Sequence Variants of a Minibinder Against an Lrp/AsnC Family Transcriptional Regulator

The target is an Lrp/AsnC family transcriptional regulator from Sinirhodobacter huangdaonensis; the sequence shown may be one domain of it.

Target sequence: MASTKLDEIDRKILAELQADGRMTNVELAKRVGISAPPCLRRVRTLEEAGFIRGYHADVNPRELGFEVQVFAMVRLQSQAEADLSAFENRCRAWPLVRECHMLNGEIDFVLKCVAPDLSTFQSFLMGELTPADNVASVKTSLVIRCAKDEPGVPFDVLEERLAKQA

Starting minibinder, 89 residues: SKLLSFEEFKKLIKEKIKEEIKNDKDIEVEIEDDDDDDDDELTITISGPKKSEKMKKLGVMIMELALKNEISVTVEPKKKLKFILKQRR

Predicted complex (target, then binder):
Amino acid sequence: MASTKLDEIDRKILAELQADGRMTNVELAKRVGISAPPCLRRVRTLEEAGFIRGYHADVNPRELGFEVQVFAMVRLQSQAEADLSAFENRCRAWPLVRECHMLNGEIDFVLKCVAPDLSTFQSFLMGELTPADNVASVKTSLVIRCAKDEPGVPFDVLEERLAKQA
Amino acid sequence: SKLLSFEEFKKLIKEKIKEEIKNDKDIEVEIEDDDDDDDDELTITISGPKKSEKMKKLGVMIMELALKNEISVTVEPKKKLKFILKQRR
């Protein structure tokens, strides 16, 4: 990746697919100003180079009855690398844990949890998370409202940086 | 739905705990009510057999009531099971 340079067309492709991953190659090519065959080759190159990690539907959890989101802030007893990795592996196995981030500071991890209701989340918290080895404390914060949940990166910021370097 | 004030929440949870441990000799609950106006918190420490169904029920009840009322909960599971409950800010 360090040796691969993105041109303006590549960046437009990334921006369009970030906004609509189901866009057809024909429509994508039209929007970025090239014909379909070279557009497809550029997309495949971006995928192979790792700029595009994959495509996923953005499923609406509430429509499927998942009414609860919780951020759990976890402090561990030991921060030895083996103990950190062990906790990460536990998080990978817990289906209610949708994100797990190691943080610098007093909190070792923040977990984003999604559950159908408070009872299900509470059962996970008391039955799996708090009794897990090396867990010193868990602070929970219920998401009251999600004001913004946008994936990816702000391409306007990237374009502004590149314009300054020109 | 209407959220309880922290004072109403503290009264309710103390009452529910008292009901749940009535006539149970194996479980002891210590409640520390720090009513500093700027740093109001309630600490609940539960002592008893680790595999007790009653302790599990108590933990479930405490978490459910707190989360339902948007009360901040920190759980410290080592030694004695401790719940630290704070009004959100």
């Amino acid at each position: 990746m360090a040796s691969t340079k993105l041109d303006e067309i590549d960046r437009k492709i990334l921006a369009e697919l970030q906004a609509d991953g189901r866009m057809t190659n024909v429509e994508l090519a039209k929007r970025v100003g090239i014909s379909a065959p070279p557009c497809l080759r550029r997309v495949r190159t971006l995928e192979e180079a790792g700029f595009i990690r994959g495509y996923h539907a953005d499923v609406n959890p509430r429509e499927l009855g998942f009414e609860v989101q919780v951020f759990a802030m976890v402090r561990l007893q030991s921060q030895a690398e083996a103990d950190l990795s062990a906790f990460e592996n536990r998080c990978r196995a817990w289906p209610l844990v949708r994100e797990c981030h190691m943080l610098n500071g007093e909190i070792d991890f923040v977990l984003k949890c999604v559950a159908p209701d408070l009872s299900t989340f509470q059962s996970f918290l008391m039955g799996e998370l708090t009794p897990a080895d090396n867990v010193a404390s868990v602070k929970t914060s219920l998401v009251i409202r999600c004001a913004k949940d946008e994936p990816g990166v702000p391409f306007d910021v990237l374009e502004e940086r590149l314009a300054k370097q020109a | 739905s209407k959220l309880l004030s922290f004072e109403e929440f503290k009264k309710l949870i103390k009452e529910k705990i008292k009901e749940e441990i009535k006539n149970d000799k194996d479980i002891e609950v210590e409640i520390e009510d720090d009513d500093d106006d700027d740093d109001d918190e309630l600490t609940i420490t539960i002592s008893g057999p680790k595999k007790s169904e009653k302790m599990k029920k108590l933990g479930v009840m405490i978490m459910e009531l707190a989360l339902k009322n948007e009360i901040s909960v920190t759980v410290e599971p080592k030694k004695k099971l401790k719940f630290i409950l704070k009004q959100r800010r």

Structures and effects alike were computed, the effects from interface scores, and none was measured by experiment.

1. The first variant carries two binder mutations, M63R in helix 2 and V75L in strand 3. Together they are expected to hurt binding, so the starting design remains the current lead. In the lead, M63 rests against Q122, L125 and M126 of the target, while V75 touches T130 and pairs backbone to backbone with V138. The variant's modelled position is too uncertain for its new contacts to be read. A likely contributor is the charge of arginine, poorly suited to the nonpolar side chains of L125 and M126.

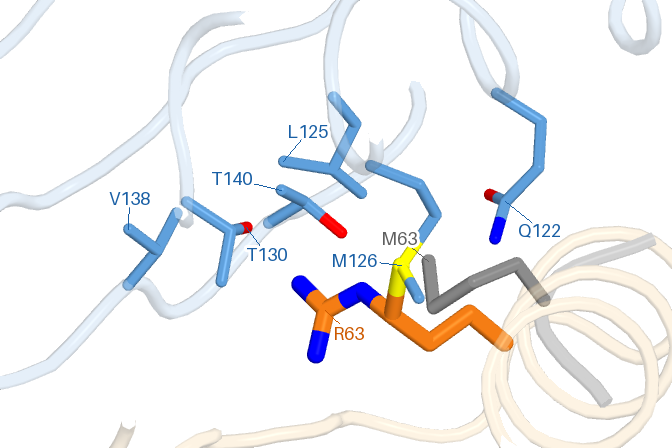
Close-up of M63R with target residues Q122, L125, M126, T130, V138 and T140; the old side chain is gray, the new one orange and the target's residues blue. Here and below, any dashes link polar atoms that lie close in one sampled model; only those that persist from model to model count as bonds in the text.

2. V73L in strand 3 and L81F in strand 4 are combined in the next variant. Predicted affinity decreases, and the current lead stands. V73 of the binder forms a backbone hydrogen-bonded pair with T140 of the target, and L81 sits against M126. Neither replacement can be assigned contacts, because the prediction does not settle on a binding position. Phenylalanine is larger than leucine and may be too bulky beside M126, although the pairing with V73L leaves the cause open.

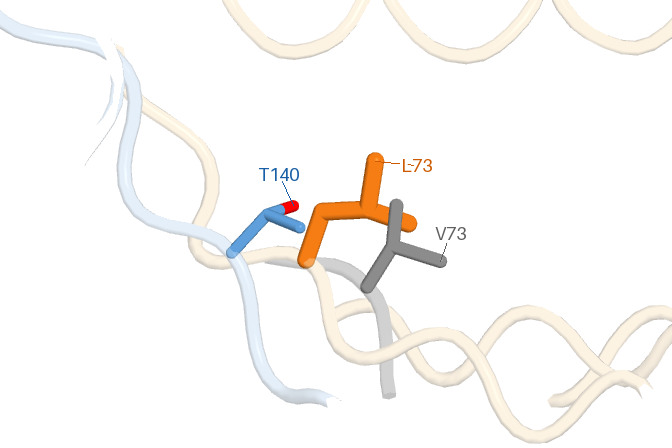
Close-up of V73L with target residue T140.

3. The same two binder positions change again, this time as V73P and L81R. The variant is expected to hurt, and the lead is kept. At stake are the same interactions: the backbone pairing of V73 with T140 and the contact of L81 with M126. Once more the model gives no dependable placement. Proline has one fewer backbone hydrogen-bonding group than valine, which probably makes it a poor substitute where the backbone itself does the work.

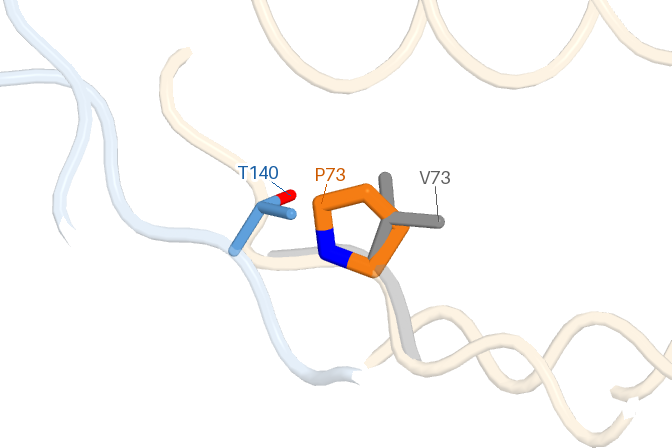
Close-up of V73P with target residue T140.

4. V60R in helix 2 is joined with V73D in strand 3. Predicted affinity decreases sharply, and the variant is set aside. V60 lies against Q122 in the lead, and V73 again supplies the backbone pairing with T140. With the complex poorly defined in the model, no replacement contacts can be named. Two nonpolar side chains become charged at once, and the likely cost is placing charge where the interface offers nothing clear to balance it.

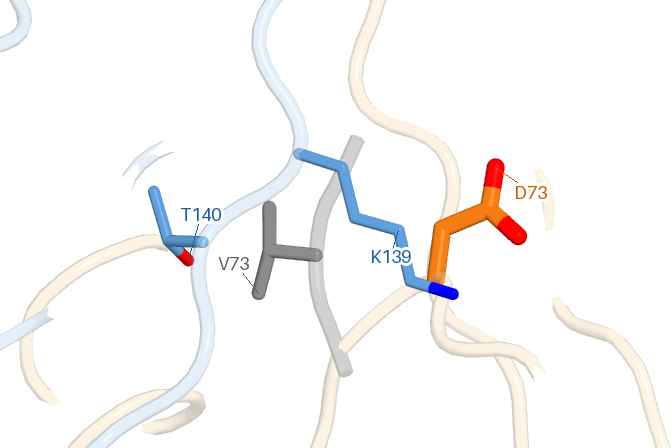
Close-up of V73D, with the variant laid onto the earlier design's pose, and target residues K139 and T140.

5. This variant combines D39F in strand 2 with S72T in strand 3. It is expected to help, and it becomes the current lead. Position 39 has no steady contact with the target before or after the change. At position 72, serine only grazes K139 and T140, whereas threonine makes a firmer contact with K139. The extra methyl group of threonine may account for this, but D39F was not tested alone, so its share is unknown.

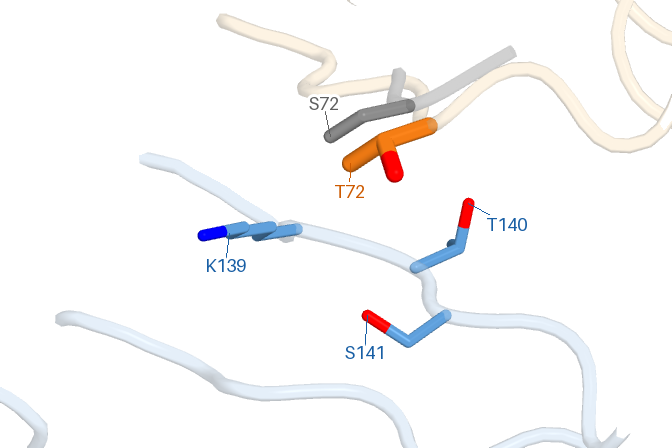
Close-up of S72T with target residues K139, T140 and S141.

6. On the new lead, E70D in the loop before strand 3 is paired with V73F. Predicted affinity decreases, and both mutations are dropped. E70 of the binder touches I144 of the target, and the backbone of V73 hydrogen-bonds with T140. The variant's position on the target is not predicted with confidence, so the fate of these contacts is unclear. Aspartate is shorter than glutamate and may reach I144 less well; the bulk of phenylalanine could also matter.

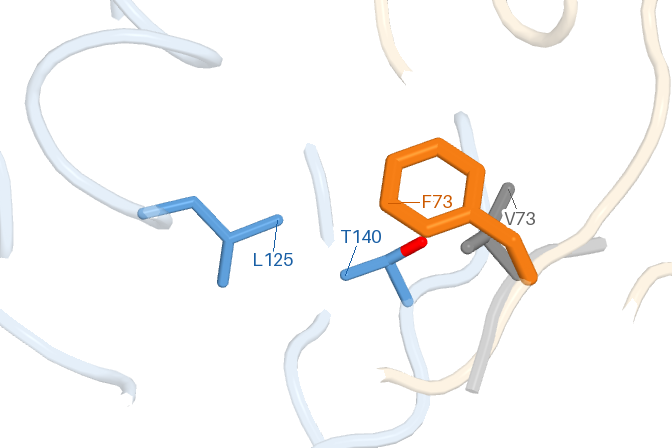
Close-up of V73F, with the variant laid onto the earlier design's pose, and target residues L125 and T140.

7. L67R in helix 2 and T72Y in strand 3 are made together. The pair is expected to hurt binding, leaving the lead unchanged. L67 contacts L118 and F121 of the target, and T72 contacts K139. What replaces those contacts cannot be said, as the modelled complex is unreliable. Arginine brings charge to a spot lined by a leucine and a phenylalanine, a plausible reason for the loss, though T72Y may contribute.

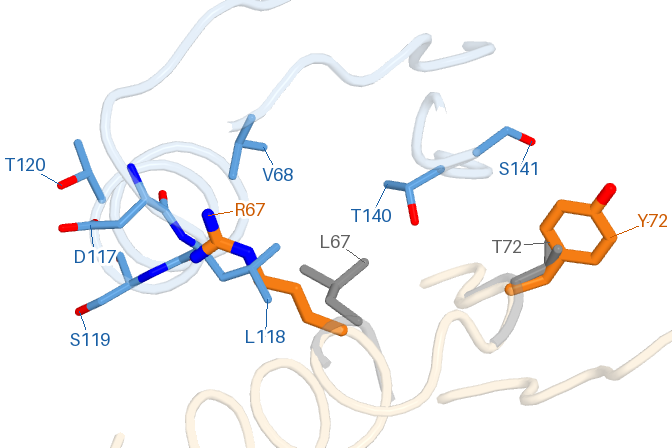
Close-up of L67R and T72Y, with the variant laid onto the earlier design's pose, and target residues V68, D117, L118, S119, T120, T140 and S141.

8. Four mutations arrive at once: S5T in a loop, K56Y and M63G in helix 2, and K78R in the loop after strand 3. Predicted affinity increases by a large margin, and the variant becomes the current lead. Position 5 has no steady target contact in either form. K56 also lacks one, but Y56 hydrogen-bonds to S123 and lies against M126 and G127. G63 gives up most of what M63 had, keeping only a faint contact with Q122. K78 merely touches Q77, while the side chain of R78 hydrogen-bonds to the backbone of T130, A132 and V135. Nearby, V60 gains M126, and E64 gains L118 and S119. The new tyrosine and arginine contacts probably outweigh the loss at position 63, but no variant separates the four.

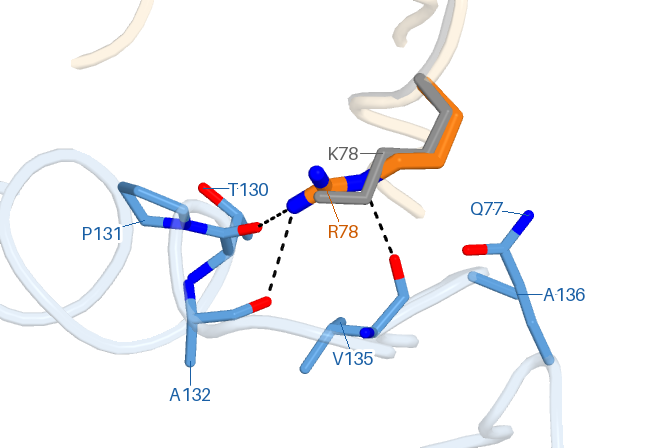
Close-up of K78R with target residues Q77, T130, P131, A132, V135 and A136.

9. E70N and R78F, both in loops, are tried next. The combination is expected to hurt, and the lead is retained. N70 keeps only a weak touch on I144, where E70 has a steady one. R78 loses its side-chain hydrogen bonds to the backbone of T130, A132 and V135, and F78 rests on Q77 instead. Phenylalanine's side chain cannot form such hydrogen bonds, which likely explains part of the predicted loss.

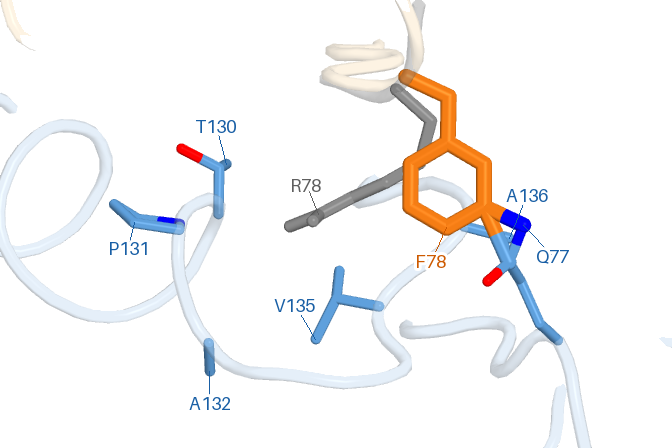
Close-up of R78F with target residues Q77, T130, P131, A132, V135 and A136.

10. This variant holds E70D, V73S and V75A along with F83E in strand 4. Predicted affinity falls steeply, and none of the four is carried forward. The lead relies here on E70 against I144, on backbone pairing of V73 with T140 and of V75 with V138, on V75 against T130, and on F83 against M126. The model offers no trustworthy view of what follows. Three nonpolar side chains are trimmed or made polar, so lost nonpolar contact is a reasonable suspect; the individual shares cannot be divided.

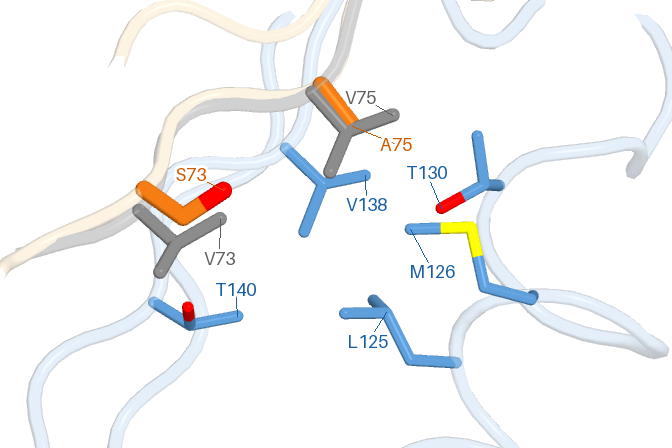
Close-up of V75A and V73S with target residues L125, M126, T130, V138 and T140.

11. V60A, L67W, E70R and T72N are introduced together. The variant is expected to hurt binding badly, and the lead stays in place. A60 retains only faint contact with Q122 and M126. W67 keeps L118 and F121 and adds V70, T140 and L142 of the target, including a hydrogen bond to T140. R70 still touches I144. N72 trades its contact with K139 for hydrogen bonds to S141 and the backbone of T140, while R78 loses its bond to the backbone of T130. Added contacts evidently do not guarantee a better prediction. The smaller side chain at position 60 may be part of the cost, but the mutations are not separated.

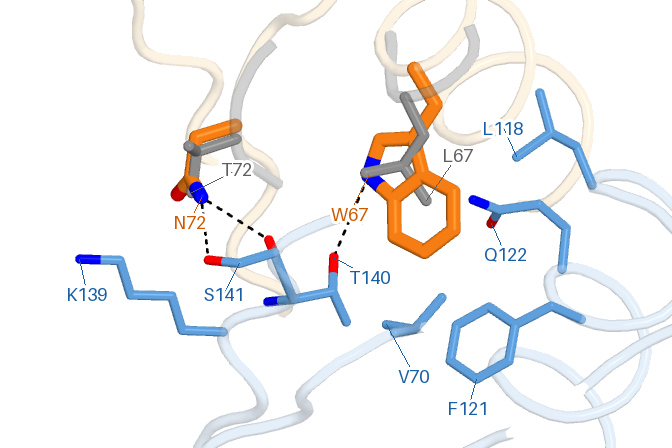
Close-up of L67W and T72N with target residues V70, L118, F121, Q122, K139, T140 and S141.

12. E70R returns, now with E76H in strand 3. Predicted affinity increases, and the variant becomes the current lead. Yet the listed contacts hardly move: R70 touches I144 as E70 did, and H76 touches S137 as E76 did. R78 even loses its hydrogen bond to the backbone of T130. Both mutations remove a negative charge, but the contacts do not show why that should help, nor which of the two matters more.

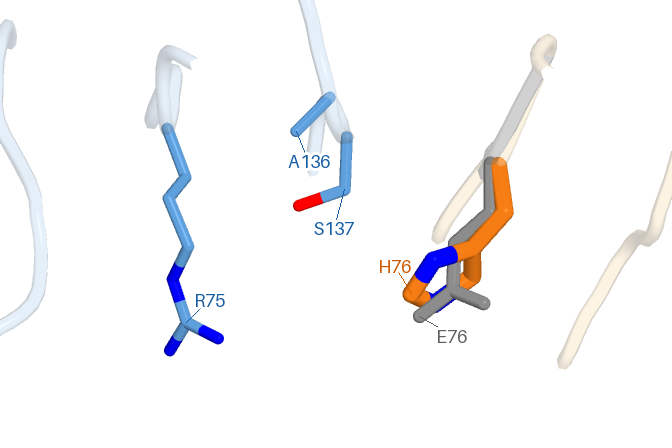
Close-up of E76H with target residues R75, A136 and S137.

13. D34A and D35S alter neighboring residues in strand 1. Predicted affinity is essentially unchanged, and the lead is kept. Neither position has a steady contact with the target before or after mutation. Removing two negative charges here appears to matter little, most likely because the site lies away from the interface.

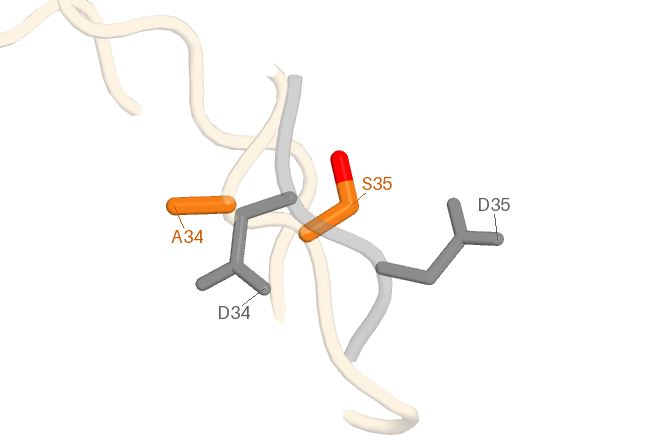
Close-up of D34A and D35S, with no target residue close enough to be drawn.

14. V73I and V75I enlarge two valines of strand 3. The variant is expected to hurt, so both valines remain. I73 still pairs through its backbone with T140 but loses one of the backbone hydrogen bonds V73 makes there. I75 keeps T130 and the backbone pairing with V138, and it gains L125. Elsewhere, Y56 loses its contact with S123 and E64 its contact with L118. The added bulk may disturb the surrounding fit, at a cost the new contact does not repay.

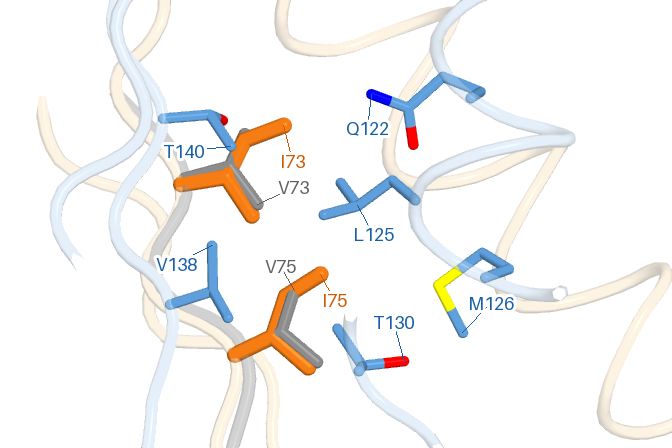
Close-up of V75I and V73I with target residues Q122, L125, M126, T130, V138 and T140.

15. K25P in a loop is combined with D35S in strand 1. Predicted affinity stays about level, and the lead is not replaced. Neither residue has a steady target contact in either form. E64 loses its contact with L118, apparently without much consequence.

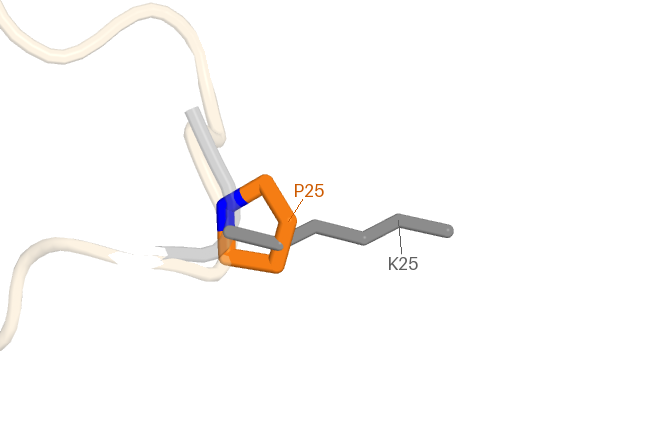
Close-up of K25P, with no target residue close enough to be drawn.

The best design overall is the variant from paragraph 12, which carries D39F, S72T, S5T, K56Y, M63G, K78R, E70R and E76H. Its predicted affinity is far higher than that of the starting design, and its modelled interface is confident.

Best design: SKLLTFEEFKKLIKEKIKEEIKNDKDIEVEIEDDDDDDFDELTITISGPKKSEKMYKLGVMIGELALKNRITVTVHPRKKLKFILKQRR

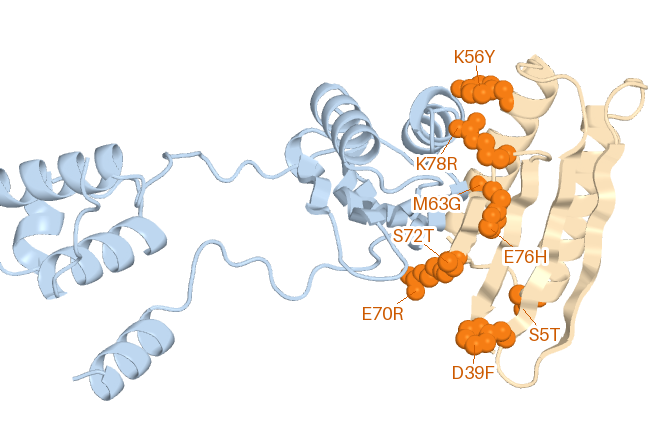
The whole final complex, with the target pale blue, the binder pale orange and the side chains that differ from the start shown as orange spheres.

Taken together, the predictions favor a binder that meets the target's 118–127 helix with a mostly nonpolar helix 2. Leucine at 67 suits L118 and F121, valine at 60 suits Q122 and M126, and a tyrosine at 56 can reach S123, M126 and G127. Position 63 tolerates glycine in good company, while arginine there appears in a losing pair. L81 and F83 of strand 4 also serve M126, and every replacement tried at either belongs to a losing variant.

Along the target's 136–142 strand, the predictions favor valine at 73 and 75, where backbone pairing with T140 and V138 is central. Larger, smaller, charged and proline replacements at 73 all occur in losing variants, as do leucine, alanine and isoleucine at 75. Threonine is the best supported choice at 72, beside K139. At 78, arginine is favored for its hydrogen bonds to the target's backbone, and phenylalanine is not. Arginine at 70 and histidine at 76 are favored as a pair, for reasons the contacts leave open.

The main things to avoid are charge among the nonpolar contacts and changes to the paired valines. Because most mutations were tested in combination, these remain leanings rather than isolated effects.